# Mutating an antibody Fv against a WXG100 family protein

The starting design was an antibody Fv modelled against a helical surface of a WXG100 family type VII secretion target from Chloroflexota, possibly one domain of the full protein. Nothing was measured: all structures and effects on binding came from prediction.

Target sequence: MPVSRFDYDAMLVIARRIEQYSAELEAYLEQVQASARGLEARCRSPFVEALQVRSGEWIQGGQELARSLKALGSDLARIVEAQRAAEEREGARFAQLPE

Starting design: VH: EVQLVESGGGLIQPGGSLRLSCAASGFTLSDYSMSWVRQAPGKGLEWVSVIFPTGITKYADSVKGRFTISRDNSKNTLYLQMSSLRAEDTAVYYCARGFAFEFEYWGQGTMVTVSS VL: DIQMTQSPFTLSASVGDRVTITCRASQSIGNDLNWYQQKPGKAPKLLIYAVTNLVSGVPSRFSGSESGTDFTLTISSLQPEDFATYYCQQHYLLLATFGQGTKVEIK

Co-folded model of the target and the binder:
């Protein structure tokens, strides 16, 4: 019906990309954790203990960011689908209207 | 047009090695998460491995340490190097493209049979 | 390990029936749940991702829902092309697991 409607498919791709970035961030954080465990297994010192506390704080912050990105992508996808459905309902109503 | 074509399946003895290939066309392989998913004859689907755009990999416990997923971006091709093959690895192997684990595009599969 | 218990294993139905397939996760998985359709000799086809989101081109008679750790695929009015095997798939914490599958057959 409208000539210049939103590109819902492109918007959904963006939403799914955001969720993909969340998954990649989680995967990277797992690698950081594995590296930290490897260092602790090789060396116990006040420096390594301090490093593990700081890296633990960074991993927790990163996990919160990953959860926020996942929620943003999911919410965007839901909003886009709801907007598409609303537009399709209005199009059907127009097809039934007198000129 | 997105296409995925697997090859390299065949008959192999237990303990043997085999490399599967998945040629991708219509998209840049490294922009997506690529997975291998297998299906034993008459059985359900089993996810095997993923490689993310960053190059980070993950594996199912059943294949960890025996299988290696990789890609060659210059050939737009995904690989699965399988070693220490067992009878329970007998399956049709699919490559699949997703943004993460939403496998929207699949190849037709290649059959791997591990038998004495 | 997260286990997906899919039920029923086999379901007999007639064209026009409302069909419900359930997957139960062994723990909370958020919205990391997809549904696939597979016909004999073919690769699977993604129907629904993130519990409720229909893939473009999938008929609106397909819908997904959740209650706690129970996930449901519903076909509101079964069509002849819907006779197939259906799989749920979780991907919580970057590891994927499929349910055992539900074969929908002609009654």
């Amino acid at each position: 019906m409208p000539v210049s409607r939103f590109d819902y498919d492109a918007m959904l791709v963006i939403a799914r990309r955001i969720e993909q970035y969340s998954a990649e961030l989680e995967a990277y954080l797992e690698q950081v954790q594995a590296s930290a465990r490897g260092l602790e297994a090789r060396c116990r010192s006040p420096f390594v203990e301090a490093l593990q506390v700081r890296s633990g704080e960074w991993i927790q912050g990163g996990q919160e960011l990953a959860r926020s990105l996942k929620a943003l992508g999911s919410d965007l996808a839901r909003i886009v689908e709801a907007q598409r459905a609303a537009e399709e309902r209005e199009g059907a109503r127009f097809a039934q209207l007198p000129e | 047009e997105v296409q995925l074509v697997e090859s390299g399946g065949g008959l192999i003895q237990p303990g043997g090695s085999l490399r599967l290939s998945c040629a991708a066309s219509g998209f840049t392989l490294s922009d997506y998460s690529m997975s291998w998913v297998r299906q034993a004859p008459g059985k359900g689907l089993e996810w095997v491995s993923v490689i993310f755009p960053t190059g980070i990999t993950k594996y199912a416990d059943s294949v960890k340490g025996r299988f290696t997923i990789s890609r060659d971006n210059s050939k737009n091709t995904l690989y699965l190097q399988m070693s220490s093959l067992r009878a329970e690895d007998t399956a049709v192997y699919y490559c699949a493209r997703g943004f993460a684990f939403e496998f929207e595009y699949w190849g037709q599969g290649t059959m791997v049979t591990v038998s004495s | 390990d997260i286990q997906m218990t899919q039920s029923p294993f086999t379901l007999s139905a007639s064209v026009g029936d409302r069909v419900t397939i359930t997957c139960r996760a062994s723990q909370s998985i958020g919205n990391d749940l997809n549904w696939y359709q597979q016909k004999p000799g073919k690769a699977p086809k993604l129907l629904i991702y993130a519990v409720t989101n229909l893939v473009s081109g999938v008929p609106s008679r397909f819908s997904g829902s959740e209650s706690g750790t129970d996930f449901t695929l519903t076909i509101s009015s079964l069509q002849p092309e819907d006779f197939a095997t259906y799989y749920c798939q979780q991907h919580y914490l970057l590891l994927a697991t499929f349910g055992q599958g539900t074969k929908v057959e002609i009654k």

Numbering is sequential along each chain and follows no antibody scheme. Binder residues carry HC (heavy chain) or LC (light chain); residues without a prefix are the target's.

In CDR-H2, HC F52, HC P53, HC T54 and HC I56 covered the stretch from Q20 to Q31, and HC K58 paired with E30. In CDR-H3, HC F99 lay across V13, R16, R17 and Q20, while HC E104 formed a salt bridge with R16. LC Y49 rested against R16, LC D32 paired with K70, and LC L94 touched A23, E26 and A27.

Each candidate was made from, and compared with, the best design so far, called the incumbent.

## LC N53L

With LC N53L, predicted binding went up. The CDR-L2 asparagine had only grazed A77 and R78, whereas leucine packed against A77. A nonpolar side chain probably suited alanine's methyl group better than an amide did. This candidate became the incumbent.

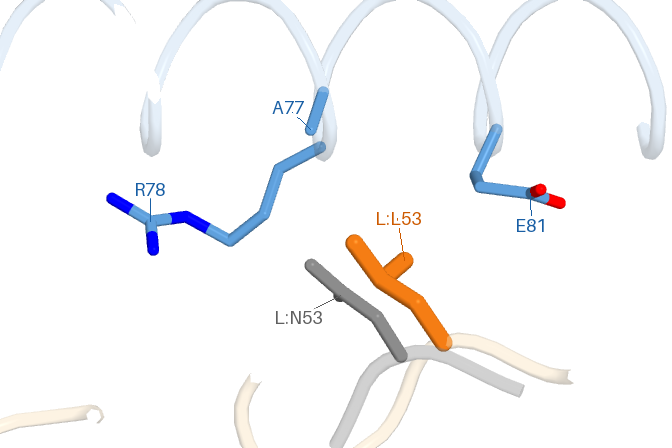
LC N53L near target A77, R78 and E81, with the old side chain gray, the new one orange and target residues blue. In every panel, a dashed line is a polar contact in that particular model; a bond that most other predictions lack is treated as absent in the text.

## LC N31W

LC N31W weakened modelled binding relative to the incumbent. In CDR-L1, asparagine had brushed S74 and R78, and tryptophan lay against R78. Aromatic rings often pair well with arginine, so this contact does not explain the loss. The mutation was dropped.

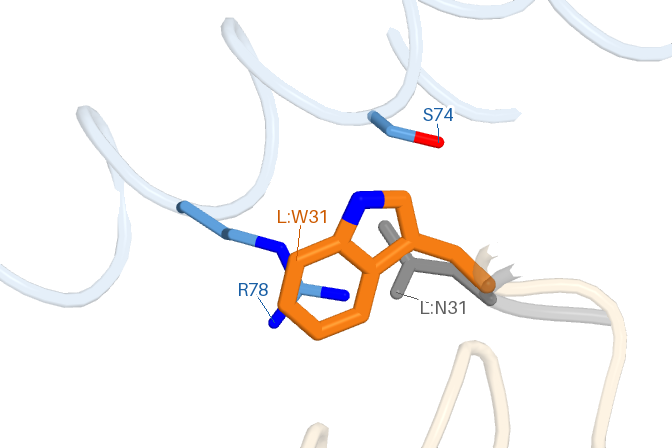
LC N31W beside target S74 and R78.

## HC S33D and LC Y49R

After HC S33D and LC Y49R, the binder showed a predicted loss in affinity. HC S33 in CDR-H1 had grazed Q20, and aspartate there put negative charge near E24. At framework position LC 49, arginine kept tyrosine's packing on R16 and paired with E19, but placed positive charge beside R16.

LC N31 gained hydrogen bonds to S74, D75 and R78, while HC E104 lost its bridge to R16. Repulsion and the broken bridge may have outweighed the gains. Neither mutation was kept.

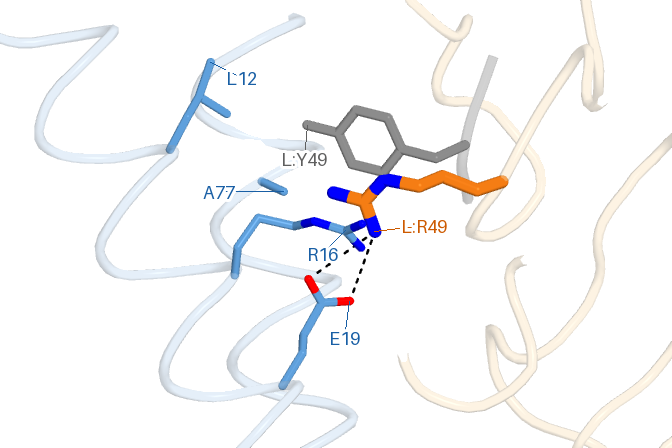
LC Y49R among target L12, R16, E19 and A77.

## HC D31E and LC Y49K

The binder bearing HC D31E and LC Y49K underperformed the incumbent in the prediction and was discarded. Glutamate preserved the CDR-H1 backbone hydrogen bond to R17, but lysine found no lasting partner where tyrosine had met R16.

HC S33 gained hydrogen bonding to Q20, while HC I56 left Q31 and the bridge from HC E104 to R16 broke again. A positive residue at LC 49 may disturb the surroundings of R16, though neither substitution was tested alone.

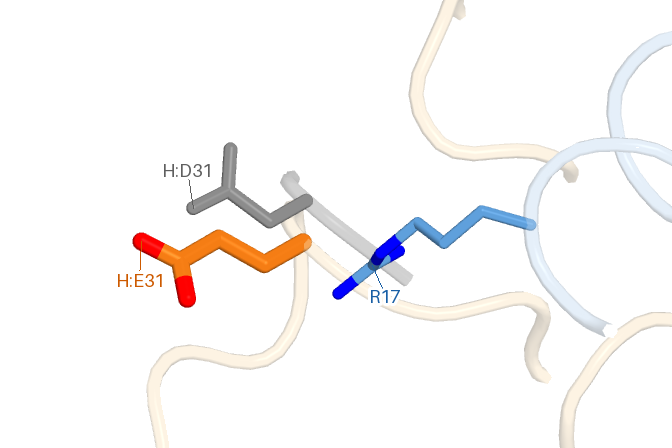
HC D31E next to target R17.

## HC F52N and HC G98E

With HC F52N and HC G98E, predicted binding fell sharply, and the incumbent stayed. HC F52 had covered E24 and A27, and HC G98 in CDR-H3 had lightly touched Q20. The candidate could not be placed reliably, so its contacts are unknown. Losing the ring or crowding the glycine's position could each have contributed.

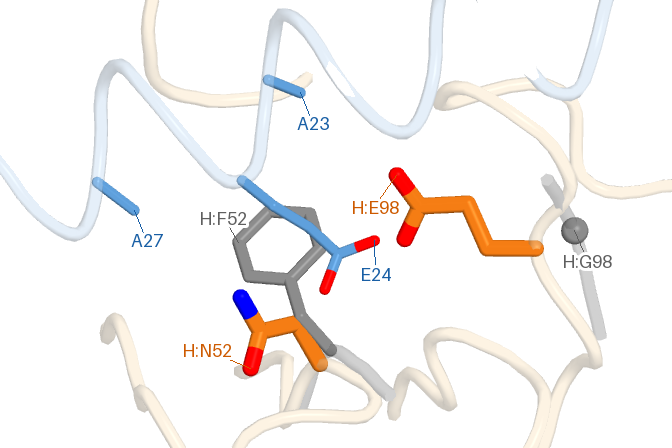
HC F52N and HC G98E, laid onto the earlier design's pose, with target A23, E24 and A27.

## HC E102Y and LC Y49E

HC E102Y with LC Y49E left modelled binding about level with the incumbent. In CDR-H3, tyrosine replaced a repulsion from E19 with packing and a hydrogen bond. LC E49 traded ring packing on R16 for a salt bridge, and HC S33 gained a hydrogen bond to Q20. Giving up the ring may have offset these gains. The pair was not adopted.

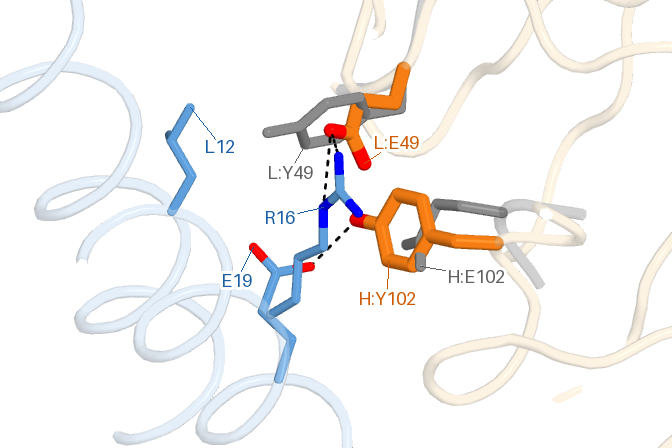
HC E102Y and LC Y49E around target L12, R16 and E19.

## HC P53K and HC G98N

After HC P53K and HC G98N, expected affinity was lower than the incumbent's. Proline had packed against Q20 and E24; lysine held only E24, through packing and a backbone hydrogen bond. Asparagine lost the glycine's light touch on Q20.

New contacts joined HC S33 to E24, HC A100 to E19 and LC N31 to S74. However, HC D31 and HC F99 let go of R17, and HC E104 of R16. Loosening the hold on these arginines plausibly cost more than was gained, and the pair was dropped.

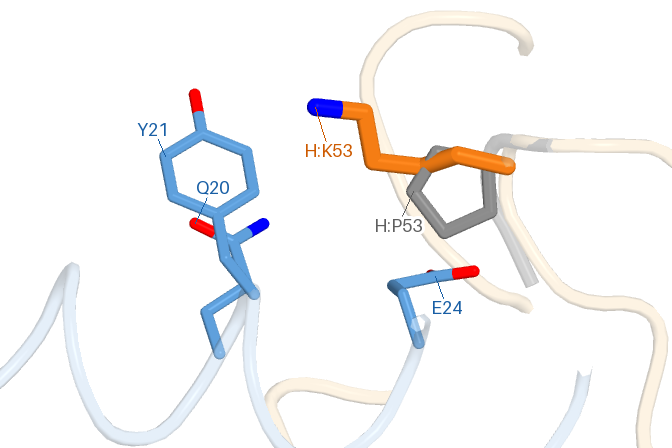
HC P53K with target Q20, Y21 and E24, the old binder laid onto the new pose.

## HC T54Y and LC L53Q

The binder bearing HC T54Y and LC L53Q was predicted to fall far short of the incumbent and was set aside. Threonine had hydrogen-bonded to E24, and leucine had covered A77. No dependable arrangement emerged, leaving open whether the bulky ring, the polar glutamine or both were responsible.

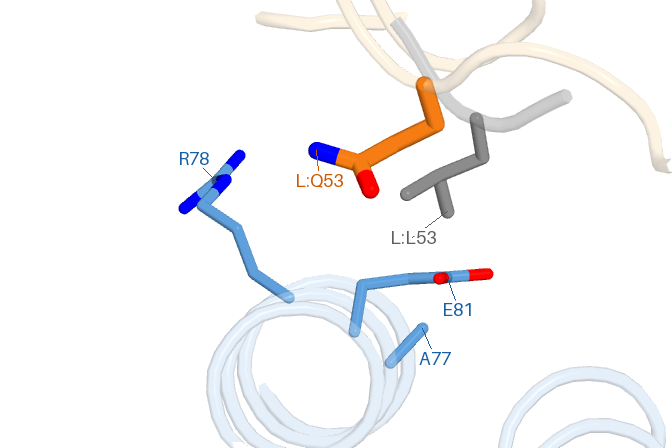
LC L53Q near target A77, R78 and E81.

## LC N31R

With LC N31R, predicted binding stayed roughly put, as did the incumbent. Asparagine had skimmed S74 and R78, and arginine made no persistent contact. This position seemed to contribute little: a flexible side chain may avoid the target more easily than the rigid tryptophan could.

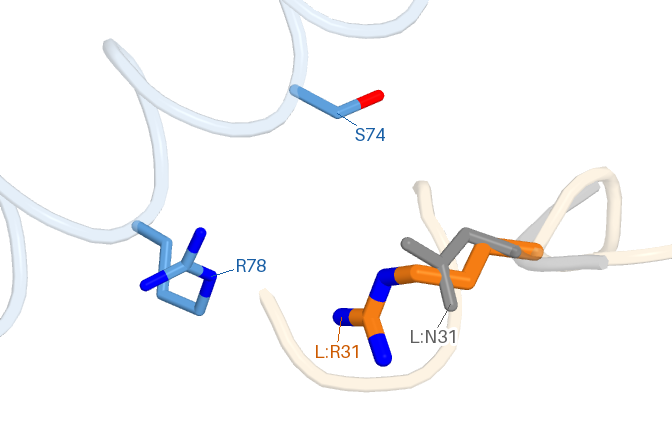
LC N31R beside target S74 and R78.

## HC E102D and LC T52D

HC E102D with LC T52D improved modelled binding over the incumbent. HC E102 had sat near the like-charged E19, whereas the shorter aspartate formed a salt bridge with R16. In CDR-L2, threonine had lacked a regular partner, and aspartate paired with R78. Matching acids to arginines probably helped, though the credit cannot be divided. Both mutations entered the incumbent.

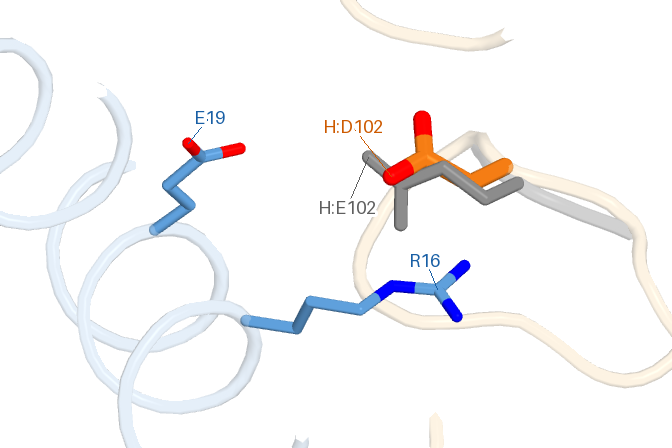
HC E102D with target R16 and E19.

## HC E104R and LC S56R

After HC E104R and LC S56R, computed affinity dropped below the incumbent's. Reversing the charge at HC 104 removed its bridge to R16 and supplied no replacement. In CDR-L2, serine had grazed D9; arginine packed and paired with it but also approached the positive R84. This mixed gain apparently could not repay the lost bridge, and neither mutation was retained.

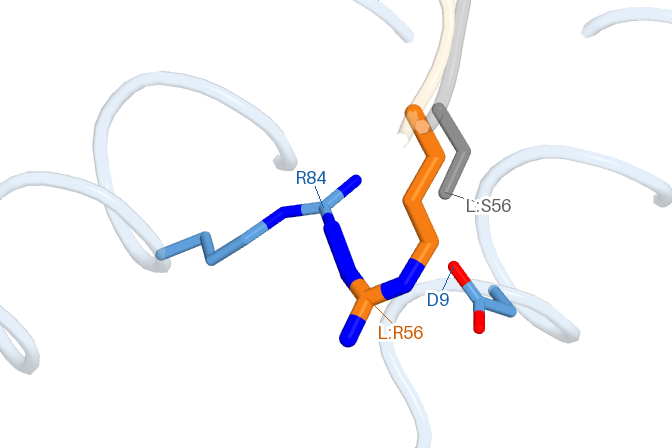
LC S56R with target D9 and R84.

## LC L53E and LC L93Y

The binder bearing LC L53E and LC L93Y trailed the incumbent in predicted binding and was dropped. Leucine, by then packed against R78, gave way to a salt bridge with that residue. In CDR-L3, LC L93 had brushed E26 and E30, and tyrosine brushed only E26.

LC L94 gained packing on E30, but LC A50 lost a backbone hydrogen bond to R78. With LC D52 already paired to R78, another acid may have been worth less than nonpolar cover.

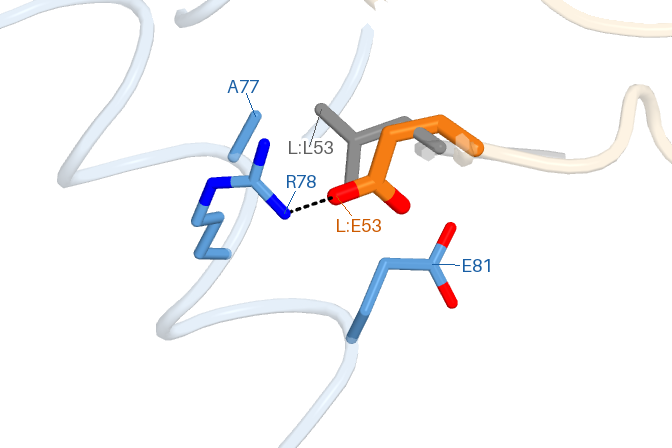
LC L53E near target A77, R78 and E81.

## HC F52K and HC F99W

With HC F52K and HC F99W, predicted binding went down steeply, and both were rejected. HC F52 had lain against E24 and A27, and HC F99 against V13, R16 and R17. The candidate had no trustworthy placement. Removing one ring while enlarging the other may have spoiled the fit.

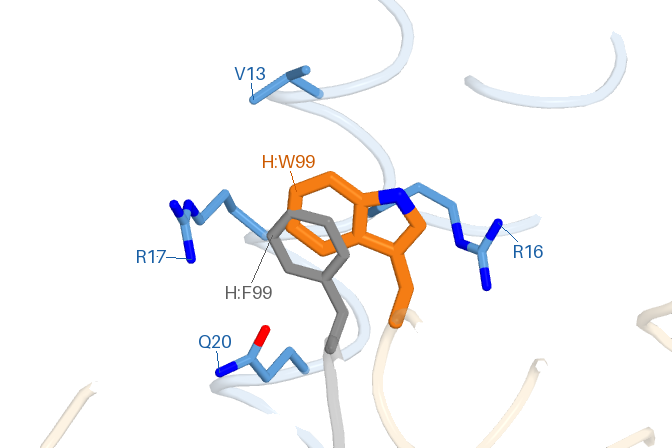
HC F99W with target V13, R16, R17 and Q20.

## HC P53Q and HC A100Y

HC P53Q with HC A100Y greatly weakened modelled binding, so the incumbent stood. Proline had packed on Q20 and E24, and the CDR-H3 alanine had made a backbone hydrogen bond to Q20. The new contacts could not be determined. Proline may help shape CDR-H2, and tyrosine may have been too large for its site.

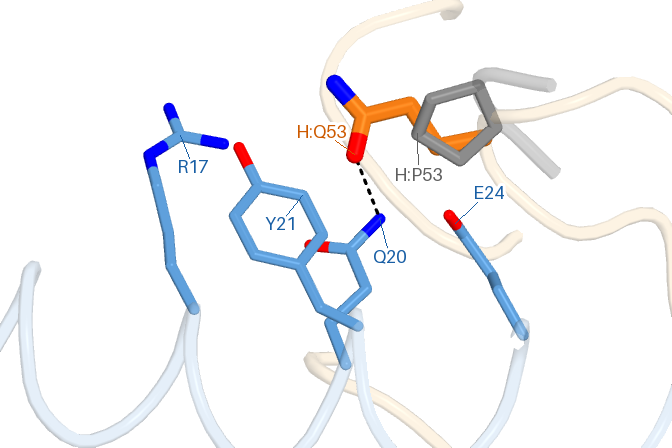
HC P53Q among target R17, Q20, Y21 and E24.

## HC D31Q and HC F52H

After HC D31Q and HC F52H, the binder showed a large predicted loss in affinity and was discarded. HC D31 had made a backbone hydrogen bond to R17, and HC F52 had covered E24 and A27. The complex was too uncertain to interpret. Every polar replacement of HC F52 had now accompanied a steep decline, suggesting a need for its nonpolar ring, although each came with another mutation.

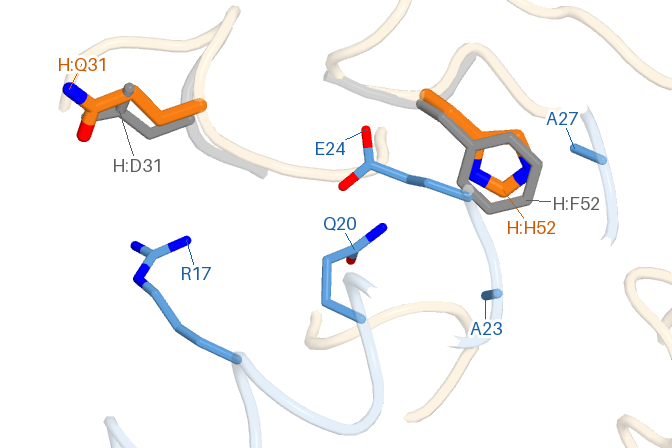
HC F52H and HC D31Q, laid onto the earlier design's pose, with target R17, Q20, A23, E24 and A27.

## LC D32I and LC Y49Q

The binder bearing LC D32I and LC Y49Q fell far below the incumbent in the prediction, and neither was kept. They removed the acid paired with K70 and the ring against R16, and no reliable binding mode remained. Other replacements of LC Y49 had been less damaging, which casts suspicion on the lost K70 bridge without proving its role.

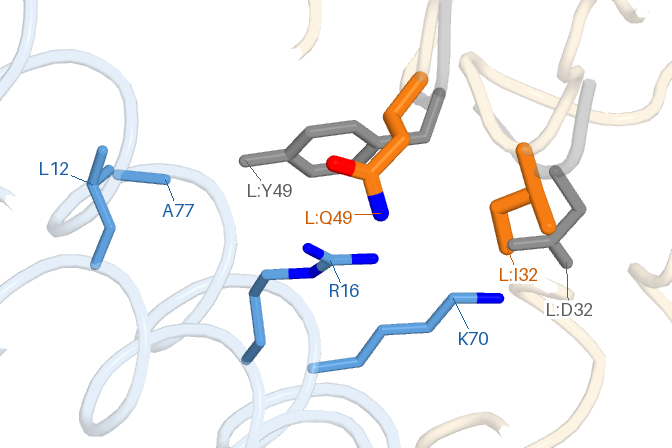
LC D32I and LC Y49Q, laid onto the earlier design's pose, with target L12, R16, K70 and A77.

## HC T54L and LC L94F

With HC T54L and LC L94F, predicted binding rose, and this candidate became the incumbent. HC L54 kept threonine's packing and backbone hydrogen bond with E24. LC L94 had touched A23, E26 and A27; phenylalanine left A27 but added S22, A66, R67 and K70.

Backbone hydrogen bonds formed from HC S33 to Q20 and from HC G55 and HC I56 to E24, while HC P53 left E24 and HC I56 left Q31. The ring's reach across both helical stretches and a reseated CDR-H2 may each have helped.

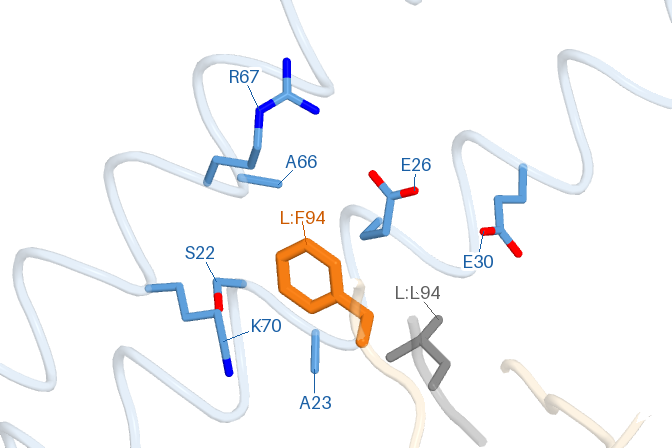
LC L94F among target S22, A23, E26, E30, A66, R67 and K70.

## The final design

The best design overall carried HC T54L, HC E102D, LC T52D, LC N53L and LC L94F. It was predicted to bind far better than the start, with moderate confidence in its interface.

Final design: VH: EVQLVESGGGLIQPGGSLRLSCAASGFTLSDYSMSWVRQAPGKGLEWVSVIFPLGITKYADSVKGRFTISRDNSKNTLYLQMSSLRAEDTAVYYCARGFAFDFEYWGQGTMVTVSS VL: DIQMTQSPFTLSASVGDRVTITCRASQSIGNDLNWYQQKPGKAPKLLIYAVDLLVSGVPSRFSGSESGTDFTLTISSLQPEDFATYYCQQHYLFLATFGQGTKVEIK

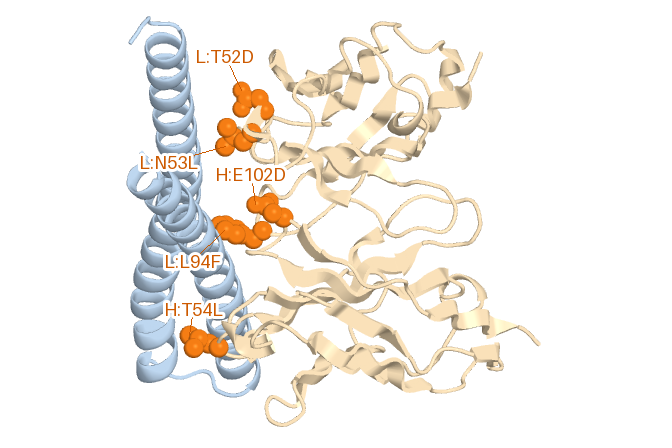
The whole final complex, with the target pale blue, the binder pale orange and side chains that differ from the start as orange spheres.

## What this target wants from a binder

The predictions favored acids facing the target's basic residues: HC D102 and HC E104 at R16, LC D52 at R78, and LC D32 at K70. HC D102 still lay near E19, as did LC D32, so some repulsion was tolerated. HC K58 supplied the complementary charge for E30.

They also favored nonpolar or aromatic cover along the helices: HC F52 over A23, E24 and A27, HC F99 from V13 to Q20, LC Y49 against R16, and LC F94 between the stretches bearing A23 and K70. Leucine at LC 53, over A77, R78 and E81, was the only gain traced to a single mutation. CDR-H2 fared best with HC P53 retained and HC L54, HC G55 and HC I56 making backbone hydrogen bonds to E24.

The predictions argued against tryptophan at LC 31. Less firmly, because the mutations came in pairs, they disfavored positive charge near R16, polar residues at HC 52 or LC 53, larger side chains at HC 98, and giving up the acid that meets K70.